Our target is a putative pterin-4-alpha-carbinolamine dehydratase from Piscirickettsiaceae.

Here is its sequence: MTTEIALKDQSCETIEKGSKAMIIPRIESYLSQMPGWDVPLDYQTLTKTFSFKNYHQTVAFVNAITWVAHKEDHHPEICFGYNECKVILTTHSIKGISQNDFIMAAKIDALLD

And here is the starting binder, a nanobody, with residues counted straight along the chain: QVQLVESGGGSVQAGGSLRLSCAASGSTSLIESMGWFRQAPGKEREGVAALYKDTGSTYYANSVKGRFTVSLDNAKNTVYLQMNSLKPEDTALYYCAAKVVTKDSSGIPVYRTYWGQGTQVTVSA

Computed backbone of the complex, before any changes:
Amino acid sequence: MTTEIALKDQSCETIEKGSKAMIIPRIESYLSQMPGWDVPLDYQTLTKTFSFKNYHQTVAFVNAITWVAHKEDHHPEICFGYNECKVILTTHSIKGISQNDFIMAAKIDALLD
Amino acid sequence: QVQLVESGGGSVQAGGSLRLSCAASGSTSLIESMGWFRQAPGKEREGVAALYKDTGSTYYANSVKGRFTVSLDNAKNTVYLQMNSLKPEDTALYYCAAKVVTKDSSGIPVYRTYWGQGTQVTVSA
């Protein structure tokens, strides 16, 4: 993997057991480039809430996320209502954040380009 | 801008206690959470404890649960870490962090973490 390839154009990879979670300086570097995404101070999850004008748009966005998640085999937690969708990304096998979480975040953002 | 100044570090024998303080100044009304991190020589910085200002919710690393307590004095914008039953493994440089939220011109939240310079805690056997 090279730093020259945009996150949205990368592909999620299988994470080996025993792999280490992403270190804080690298997490902060990615976050500086990703408006609206946050990592709380426990550094366990990468989160963003998306807003829409109605339920139809909200559900359509949810379905688009599930399509991307299926293709990448990396699945966010998704909580949605009438006009909001909260996306929560983490890598359970390392109990933290991995490159895959940022790849998914970038691909999800790109759905609204 | 937010500035963070830690104090209260020092040397103590195993089983002892220390209380760390972190005073925030500057744009403190924008702080949504504050927390403590530590870095031992040759290791990566790791989270220790955090407190979310609006809810009062707390987080603790498993290695410190039951021994450390984080608390906040809102009037002073100061977060504390009470460290009891200290072990040599707790020896590290302890950093304070504050998460700040602003909005960009489109109303999208922008999150930024500010860090202190750190205070040394040394626990001898």
């Amino acid at each position: 993997m090279t730093t020259e390839i945009a996150l949205k154009d990368q592909s999620c990879e299988t994470i080996e057991k025993g792999s280490k979670a992403m270190i804080i300086p690298r997490i902060e570097s990615y976050l500086s480039q990703m408006p609206g995404w946050d990592v709380p101070l426990d550094y366990q999850t990468l989160t963003k809430t998306f807003s829409f004008k109605n339920y139809h748009q909200t559900v359509a966005f949810v379905n688009a996320i599930t399509w991307v998640a299926h293709k990448e085999d990396h699945h966010p937690e998704i909580c949605f209502g009438y006009n909001e969708c909260k996306v929560i990304l983490t890598t359970h096998s390392i109990k933290g954040i991995s490159q895959n979480d940022f790849i998914m975040a970038a691909k999800i953002d790109a759905l609204l380009d | 801008q937010v500035q963070l100044v830690e104090s209260g570090g020092g040397s103590v024998q195993a089983g002892g206690s220390l209380r760390l303080s972190c005073a925030a100044s500057g744009s403190t009304s924008l702080i949504e959470s504050m927390g403590w991190f530590r870095q031992a020589p040759g290791k990566e910085r790791e989270g220790v404890a955090a407190l979310y200002k609006d809810t009062g919710s707390t987080y603790y690393a498993n290695s410190v649960k039951g021994r450390f307590t984080v608390s906040l004095d809102n009037a002073k914008n100061t977060v504390y870490l009470q460290m009891n039953s200290l072990k040599p493994e707790d020896t590290a440089l302890y950093y304070c962090a504050a998460k700040v939220v602003t909005k960009d011109s489109s109303g999208i939240p922008v999150y930024r973490t500010y860090w202190g310079q750190g205070t040394q805690v040394t626990v001898s056997a």

Every structure and every binding effect I describe is computed, not measured, and any of them could be wrong.

In the first round, the mutations are Gly35Ala/Tyr52Arg. Gly35 is in CDR1 and only grazes the target's Leu41. Tyr52, in CDR2, lies against the target's Pro40. The sequence containing Gly35Ala/Tyr52Arg is predicted to bind the target much more loosely, so the starting design remains the running best. Ala35 now makes a fuller contact with the target's Leu41, but Arg52 finds no lasting partner. Probably a charged side chain is a poor replacement for an aromatic ring against a proline, though we can't separate the two mutations.

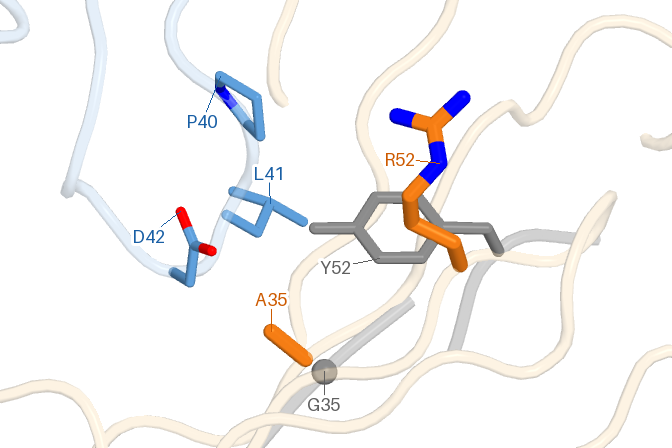
Gly35Ala and Tyr52Arg, old side chains in gray and new ones in orange, near the target's Pro40, Leu41 and Asp42 in blue. The close-ups each come from a single predicted structure, whose polar contacts are dashed; some don't hold up in repeat predictions, and the text doesn't count them.

Next we try Ser33Asp/Tyr111Thr/Thr113Glu. Ser33, in CDR1, has a light touch on the target's Leu41. Tyr111, in CDR3, rests on the target's Trp37 and Asp38, and Thr113, also in CDR3, hydrogen-bonds to the target's Glu28. Relative to the running best, this triple change is predicted to make the interaction with the target far weaker, and it is dropped. The model can't place the variant reliably, so there are no new contacts to read. One likely problem is charge: two new acids arrive at a surface that already presents Glu28 and Asp38.

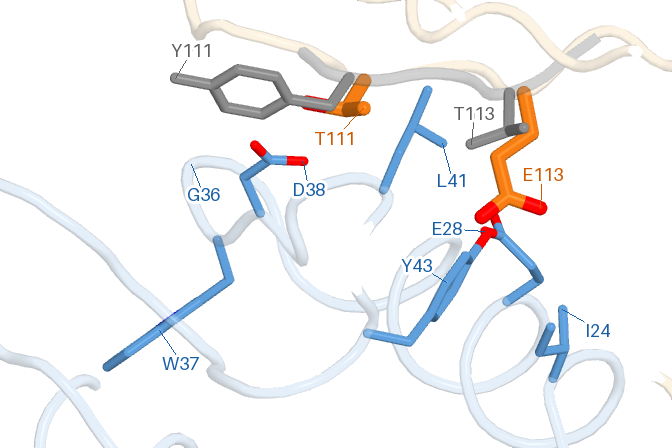
Tyr111Thr and Thr113Glu, laid onto the earlier design's pose, near target residues including Glu28, Trp37 and Asp38.

The third round returns to two of these positions with Tyr52Glu/Thr113Ala. In the running best, Tyr52 still covers the target's Pro40 and Thr113 still hydrogen-bonds to the target's Glu28. The pair leaves the binder's predicted hold on the target looser than the running best's, a plain loss, and we don't keep it. Glu52 has no steady contact, and Ala113 just reaches the target's Glu28 and Tyr43. The binder's framework Trp115 does pick up the target's Tyr43. That seems not to make up for the lost contacts, perhaps because alanine is too small and has no side-chain hydrogen bond to offer.

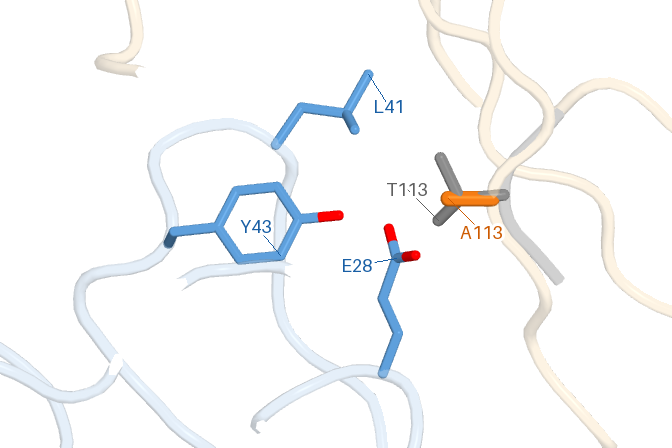
Thr113Ala beside the target's Glu28, Leu41 and Tyr43.

Now Ser33Gly/Tyr111Asp. Ser33 is the CDR1 residue with the light touch on the target's Leu41, and Tyr111 is the CDR3 ring on the target's Trp37 and Asp38. What does the pair do to complex formation? The prediction is a large loss, and the running best stays. No dependable arrangement comes out of the model. A reasonable inference is that Asp111 gives up an aromatic surface and also puts a negative charge near the target's Asp38.

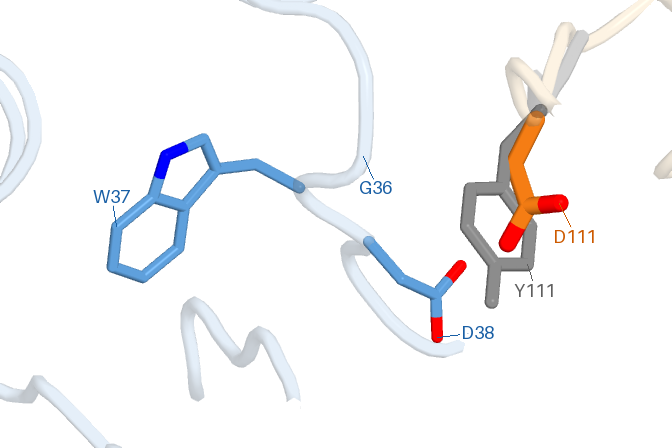
Tyr111Asp near the target's Gly36, Trp37 and Asp38.

The fifth round brings Met34Pro/Pro109His. Met34 is in CDR1, at the fringe of the target's Leu41. Pro109 is in CDR3, where its backbone hydrogen-bonds to the backbone of the target's Gly36. Set against the running best, this substitution set is predicted to underperform by a wide margin, so it goes no further. Again there is no trustworthy pose. Proline is a rigid residue, so adding one in CDR1 and removing one from CDR3 may well disturb the shape of both loops, but the contacts can't confirm that.

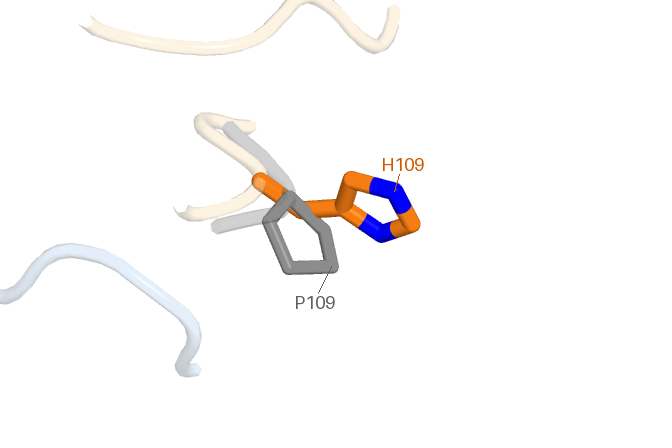
Pro109His in CDR3, with no target residue close enough to be drawn.

Gly35Ser/Tyr52Gln is the next pair. Both positions are familiar: Gly35 skims the target's Leu41, and Tyr52 sits on the target's Pro40. The sequence containing Gly35Ser/Tyr52Gln is predicted to bind the target much more loosely, and the running best is unchanged. The variant has no pose we can rely on. Glutamine is polar but uncharged, so charge alone can't explain the trouble at position 52. The missing aromatic ring is a likelier common factor, though position 35 changes here too.

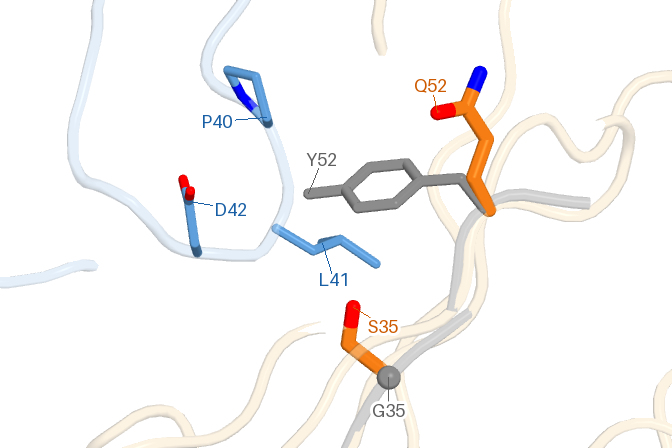
Gly35Ser and Tyr52Gln, laid onto the earlier design's pose, near the target's Pro40, Leu41 and Asp42.

Round seven is Lys99Arg/Thr113Leu, both in CDR3. Lys99 forms a salt bridge with the target's Asp38, touches the target's Leu41, and hydrogen-bonds to the backbone of the target's Val39. Thr113 has its hydrogen bond to the target's Glu28. Relative to the running best, this pair is predicted to make the interaction with the target stronger, so it becomes the new running best. Arg99 now bridges both Glu28 and Asp38 on the target and keeps the bond to Val39. Leu113 lies against the target's Glu28, and Tyr52 gains a hydrogen bond to the backbone of the target's Leu41. Arginine's longer, broader charged group probably helps it serve two acids at once, but the two mutations can't be credited separately.

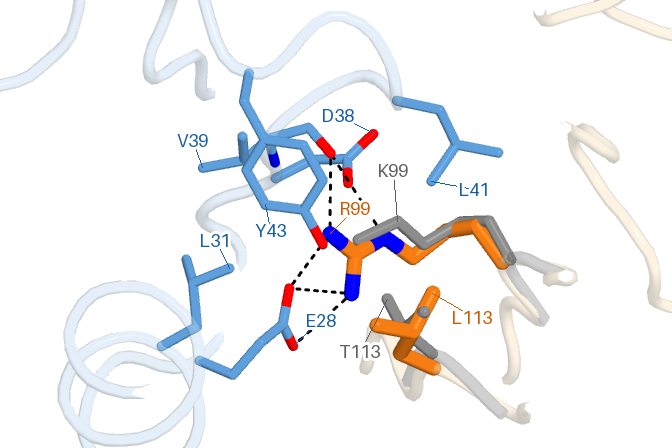
Lys99Arg and Thr113Leu near target residues including Glu28, Asp38 and Val39.

From that design we go to Ser33Phe/Ala97Leu/Arg99Val. Ser33 now makes a proper contact with the target's Leu41, and Ala97, in CDR3, just meets the same residue. Arg99 holds the target's Glu28 and Asp38. This triple leaves the binder's predicted hold on the target much looser than before, and it is set aside. The model offers no firm placement. Valine has no charge with which to answer the two acids, which is probably a large part of it, but the two bulkier side chains could matter as well.

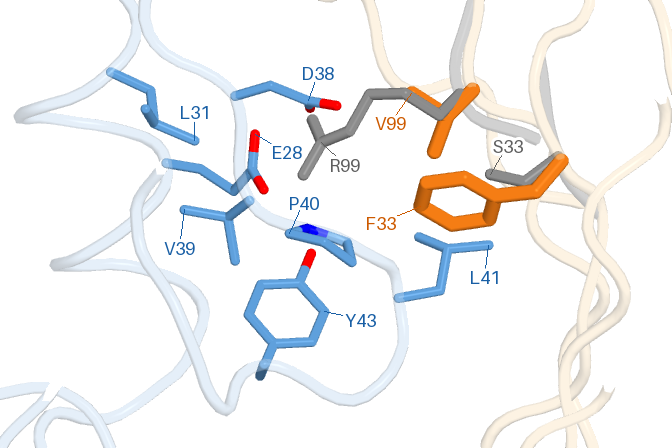
Ser33Phe and Arg99Val, laid onto the earlier design's pose, near target residues including Glu28, Asp38 and Leu41.

Ile108Thr/Val110Leu comes next, again in CDR3. Ile108 lies on the target's Pro35, while Val110 has no steady contact. The predicted consequence for complex formation is a gain, and the pair joins the running best. Thr108 keeps its place on the target's Pro35, and Leu110 now reaches that same proline. The extra reach of leucine over valine is a plausible reason, though we never see either mutation alone.

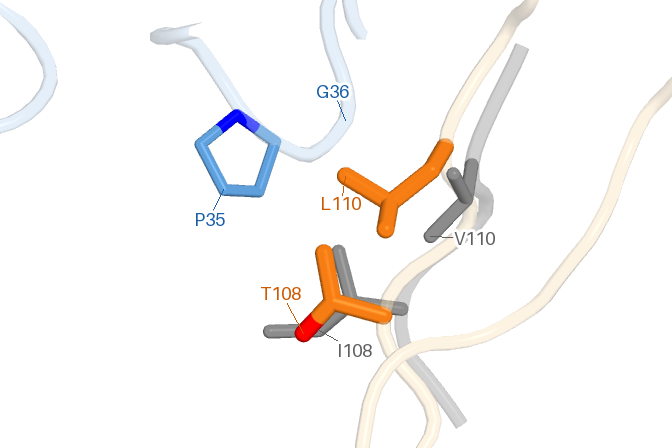
Ile108Thr and Val110Leu near the target's Pro35 and Gly36.

The tenth round combines Met34Val/Arg99Lys/Tyr111Leu. Met34 brushes the target's Leu41. Arg99 has its salt bridges to the target's Glu28 and Asp38, and Tyr111 covers the target's Gly36, Trp37 and Asp38. Measured against the running best, the set is predicted to fall far short, and we leave it behind. No pose is secure enough to interpret. Leucine is greasy but not aromatic, so it may be a poor match for the target's Trp37. With three changes at once, that stays a suggestion.

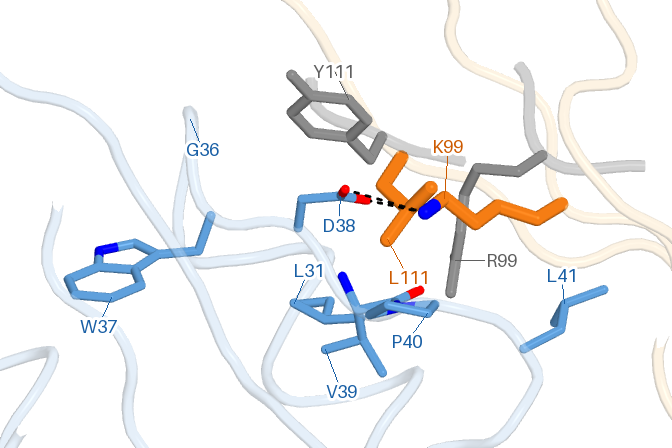
Arg99Lys and Tyr111Leu near target residues including Trp37, Asp38 and Val39.

Thr28Val/Lys103Tyr moves us away from the contact surface. Thr28 is in CDR1 and Lys103 in CDR3, and neither has a steady partner on the target. The sequence containing Thr28Val/Lys103Tyr is predicted to bind the target about as tightly as before, and the running best stays as it is. Val28 and Tyr103 also make no lasting contact, which fits the lack of any clear effect.

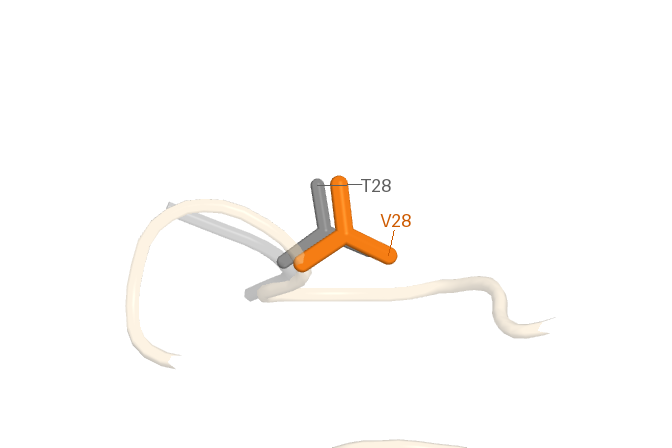
Thr28Val in CDR1, with no target residue close enough to be drawn.

In the following round we have Tyr59Phe/Tyr111Val/Leu113Arg. Tyr59, in CDR2, leans on the target's Asp42. Tyr111 covers the target's Gly36, Trp37 and Asp38, and Leu113 lies against the target's Glu28. Relative to the running best, the triple is predicted to make the interaction far weaker, so it isn't carried forward. The pose is again unreliable. Arg113 could in principle pair with the target's Glu28, but that evidently doesn't rescue the set. Losing the aromatic ring at 111 is one likely cost.

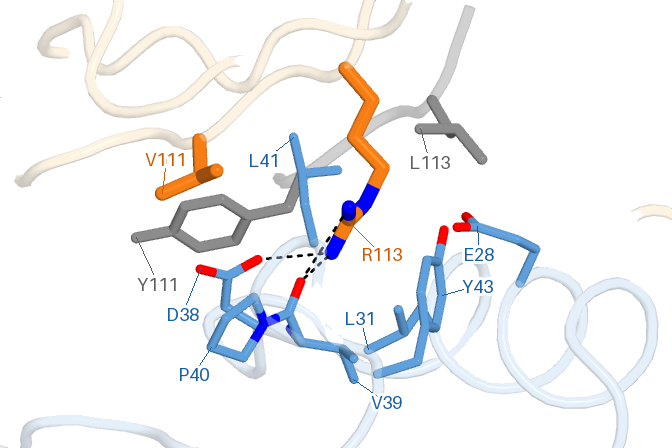
Tyr111Val and Leu113Arg near target residues including Glu28, Asp38 and Leu41.

Then Gly35Leu/Leu110Met/Leu113Phe. Gly35 is at the edge of the target's Leu41, Leu110 sits on the target's Pro35, and Leu113 on the target's Glu28. The predicted hold on the target is much looser than the running best's, and the design is discarded. This time we can see the pose, and it has shifted. Met110 now touches the target's Asp38, Val39, Pro40 and Thr47, and Phe113 touches Glu28 and Leu31. In exchange, Phe37 loses the target's Leu41, Tyr59 loses Asp42, and Arg99 loses its bond to the Val39 backbone. The added bulk may be pushing the binder out of its earlier position.

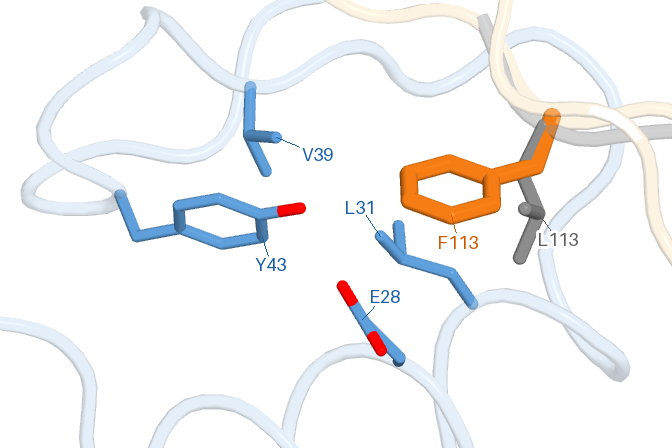
Leu113Phe near the target's Glu28, Leu31, Val39 and Tyr43, with the old binder laid onto the new pose.

Tyr52Trp/Asp104Tyr is next. Tyr52 sits on the target's Pro40 and hydrogen-bonds to the backbone of the target's Leu41. Asp104, in CDR3, comes just within reach of the target's Pro35. For complex formation, the prediction is a large loss, and the running best holds its place. We get no pose to trust. Tryptophan is aromatic too, so a ring by itself isn't enough at 52; its larger size may be the difficulty, unless the problem comes from Tyr104.

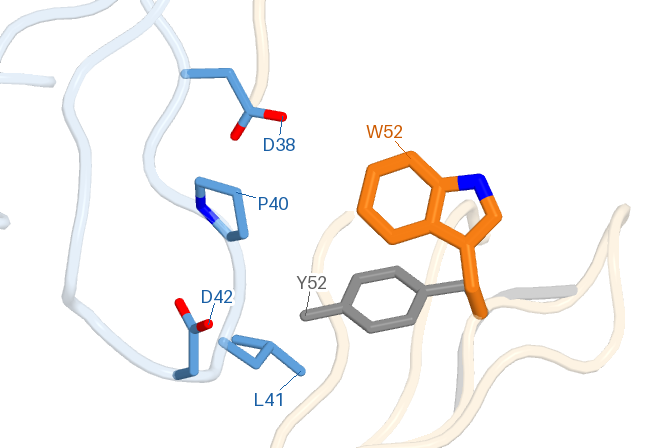
Tyr52Trp, laid onto the earlier design's pose, near the target's Asp38, Pro40, Leu41 and Asp42.

Round fifteen is Glu32Lys/Val101Thr/Lys103Tyr. Glu32, in CDR1, sits close to the target's Asp38, two negative charges side by side. Val101 and Lys103, in CDR3, have no steady contact. Against the running best, this set is predicted to come out ahead, and it takes over as the running best. Lys32 now forms a salt bridge with the target's Asp38. Tyr52 adds a hydrogen bond to the backbone of the target's Asp42, and Arg99 adds one to the target's Tyr43. Thr101 and Tyr103 still touch nothing steadily, so the reversed charge at 32 is the likeliest source of the gain, though it isn't tested alone.

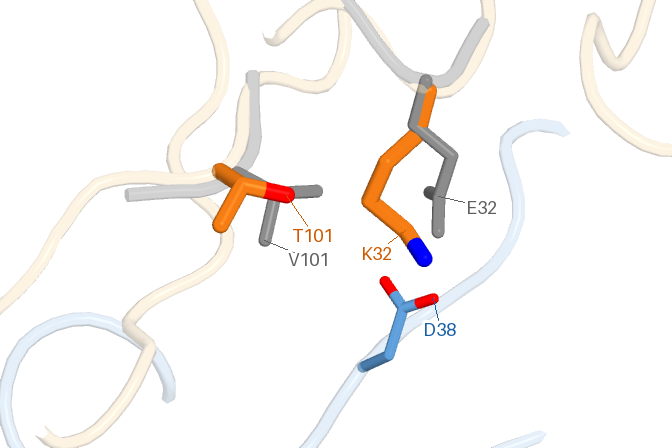
Glu32Lys and Val101Thr, with the target's Asp38.

Building on that, we try Ser33Val/Arg99Gly/Leu113Ile. Ser33 rests on the target's Leu41. Arg99 engages the target's Glu28, Asp38, Val39 and Tyr43, and Leu113 contacts Glu28. The sequence containing these three mutations is predicted to bind the target much more loosely, and it is rejected. No usable pose emerges. Glycine has no side chain to replace any of arginine's contacts, which is probably a serious loss.

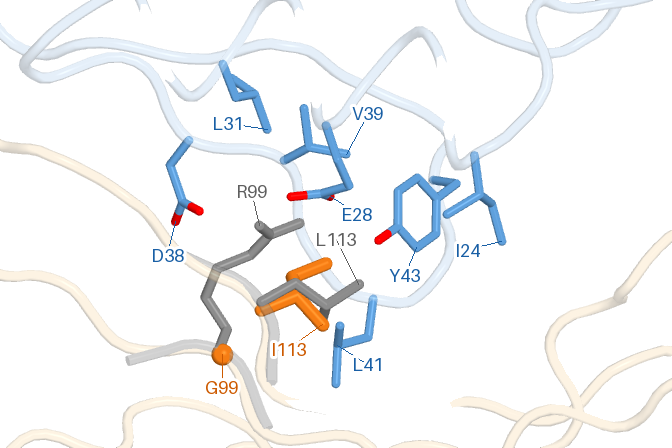
Arg99Gly and Leu113Ile, laid onto the earlier design's pose, near target residues including Glu28, Asp38 and Tyr43.

Arg99Lys/Leu113Val makes smaller changes at the same two CDR3 positions, starting from those same contacts. Relative to the running best, the pair is predicted to make the interaction weaker, a plain step down, so we don't adopt it. Lys99 keeps the target's Asp38 and the Val39 backbone and touches Leu41, but it loses Glu28 and Tyr43. Val113 moves from the target's Glu28 to Leu41. Lys32 also loses its salt bridge, Ser33 its contact with Leu41, and Tyr52 its bond to the Leu41 backbone. Lysine's smaller charged group probably can't cover both acids.

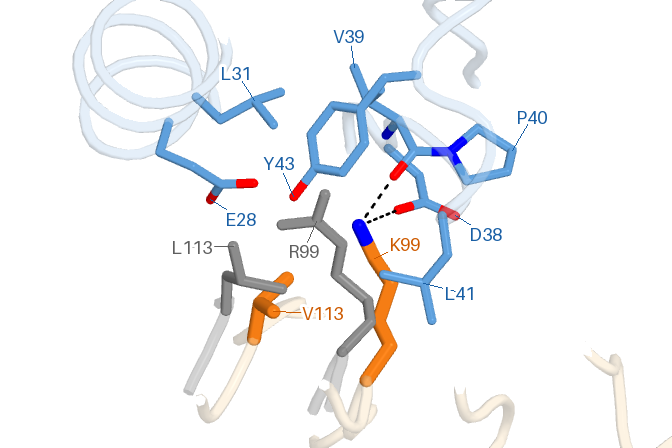
Arg99Lys and Leu113Val near target residues including Glu28, Asp38 and Leu41.

Finally, Ala50Phe/Arg112Gln. Ala50, in CDR2, fits against the target's Leu41, and Arg112, in CDR3, has a marginal contact with the target's Ser32. This pair leaves the binder's predicted hold on the target much looser, and the running best stands. Phe50 touches the target's Leu41 and Tyr43, while Gln112 has no steady contact. Around them, Tyr52 trades the target's Pro40 for Leu41, and Ser33 and Phe37 both lose Leu41. A large ring in place of a small alanine probably crowds its neighbors.

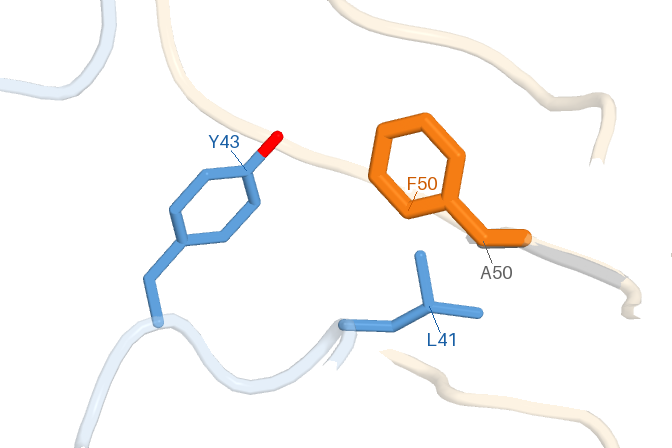
Ala50Phe near the target's Leu41 and Tyr43, with the old binder laid onto the new pose.

So the overall best is the design from round fifteen, predicted to bind far more strongly than the start: QVQLVESGGGSVQAGGSLRLSCAASGSTSLIKSMGWFRQAPGKEREGVAALYKDTGSTYYANSVKGRFTVSLDNAKNTVYLQMNSLKPEDTALYYCAARVTTYDSSGTPLYRLYWGQGTQVTVSA

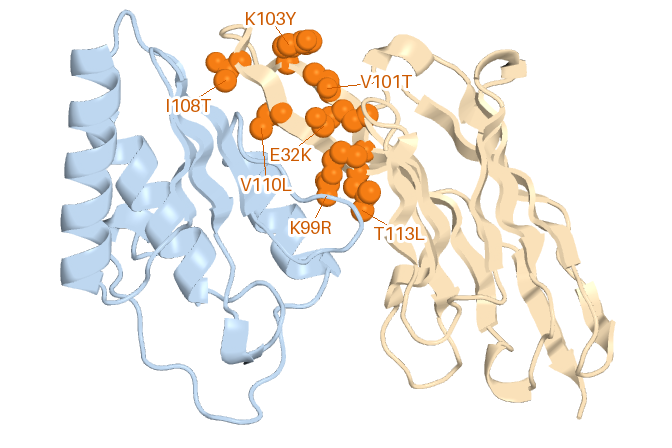
The whole final complex, target in pale blue and binder in pale orange, with the side chains that differ from the start as orange spheres.

What does this target want from a binder? The predictions favor positive charge facing its Glu28 and Asp38: arginine at 99, and lysine at 32 rather than the original glutamate. They favor tyrosine at 111, over Gly36, Trp37 and Asp38, and tyrosine at 52, by Pro40 and the neighboring backbone. Every replacement tried at either position comes out worse, though always with other changes alongside. Leucine looks best at 113, against Glu28, and leucine at 110 appears to suit Pro35, with the same caution about shared credit. Around Leu41 the predictions favor small residues, with alanine at 50, serine at 33 and glycine at 35. Pro109 is worth keeping for its backbone bond to Gly36, although its one replacement came with a second change. What to avoid, then, is new acids near Glu28 and Asp38, extra bulk beside Leu41, and the loss of the tyrosines. Positive charge isn't welcome everywhere either, since arginine at 52 or 113 appears only in designs predicted to be much weaker.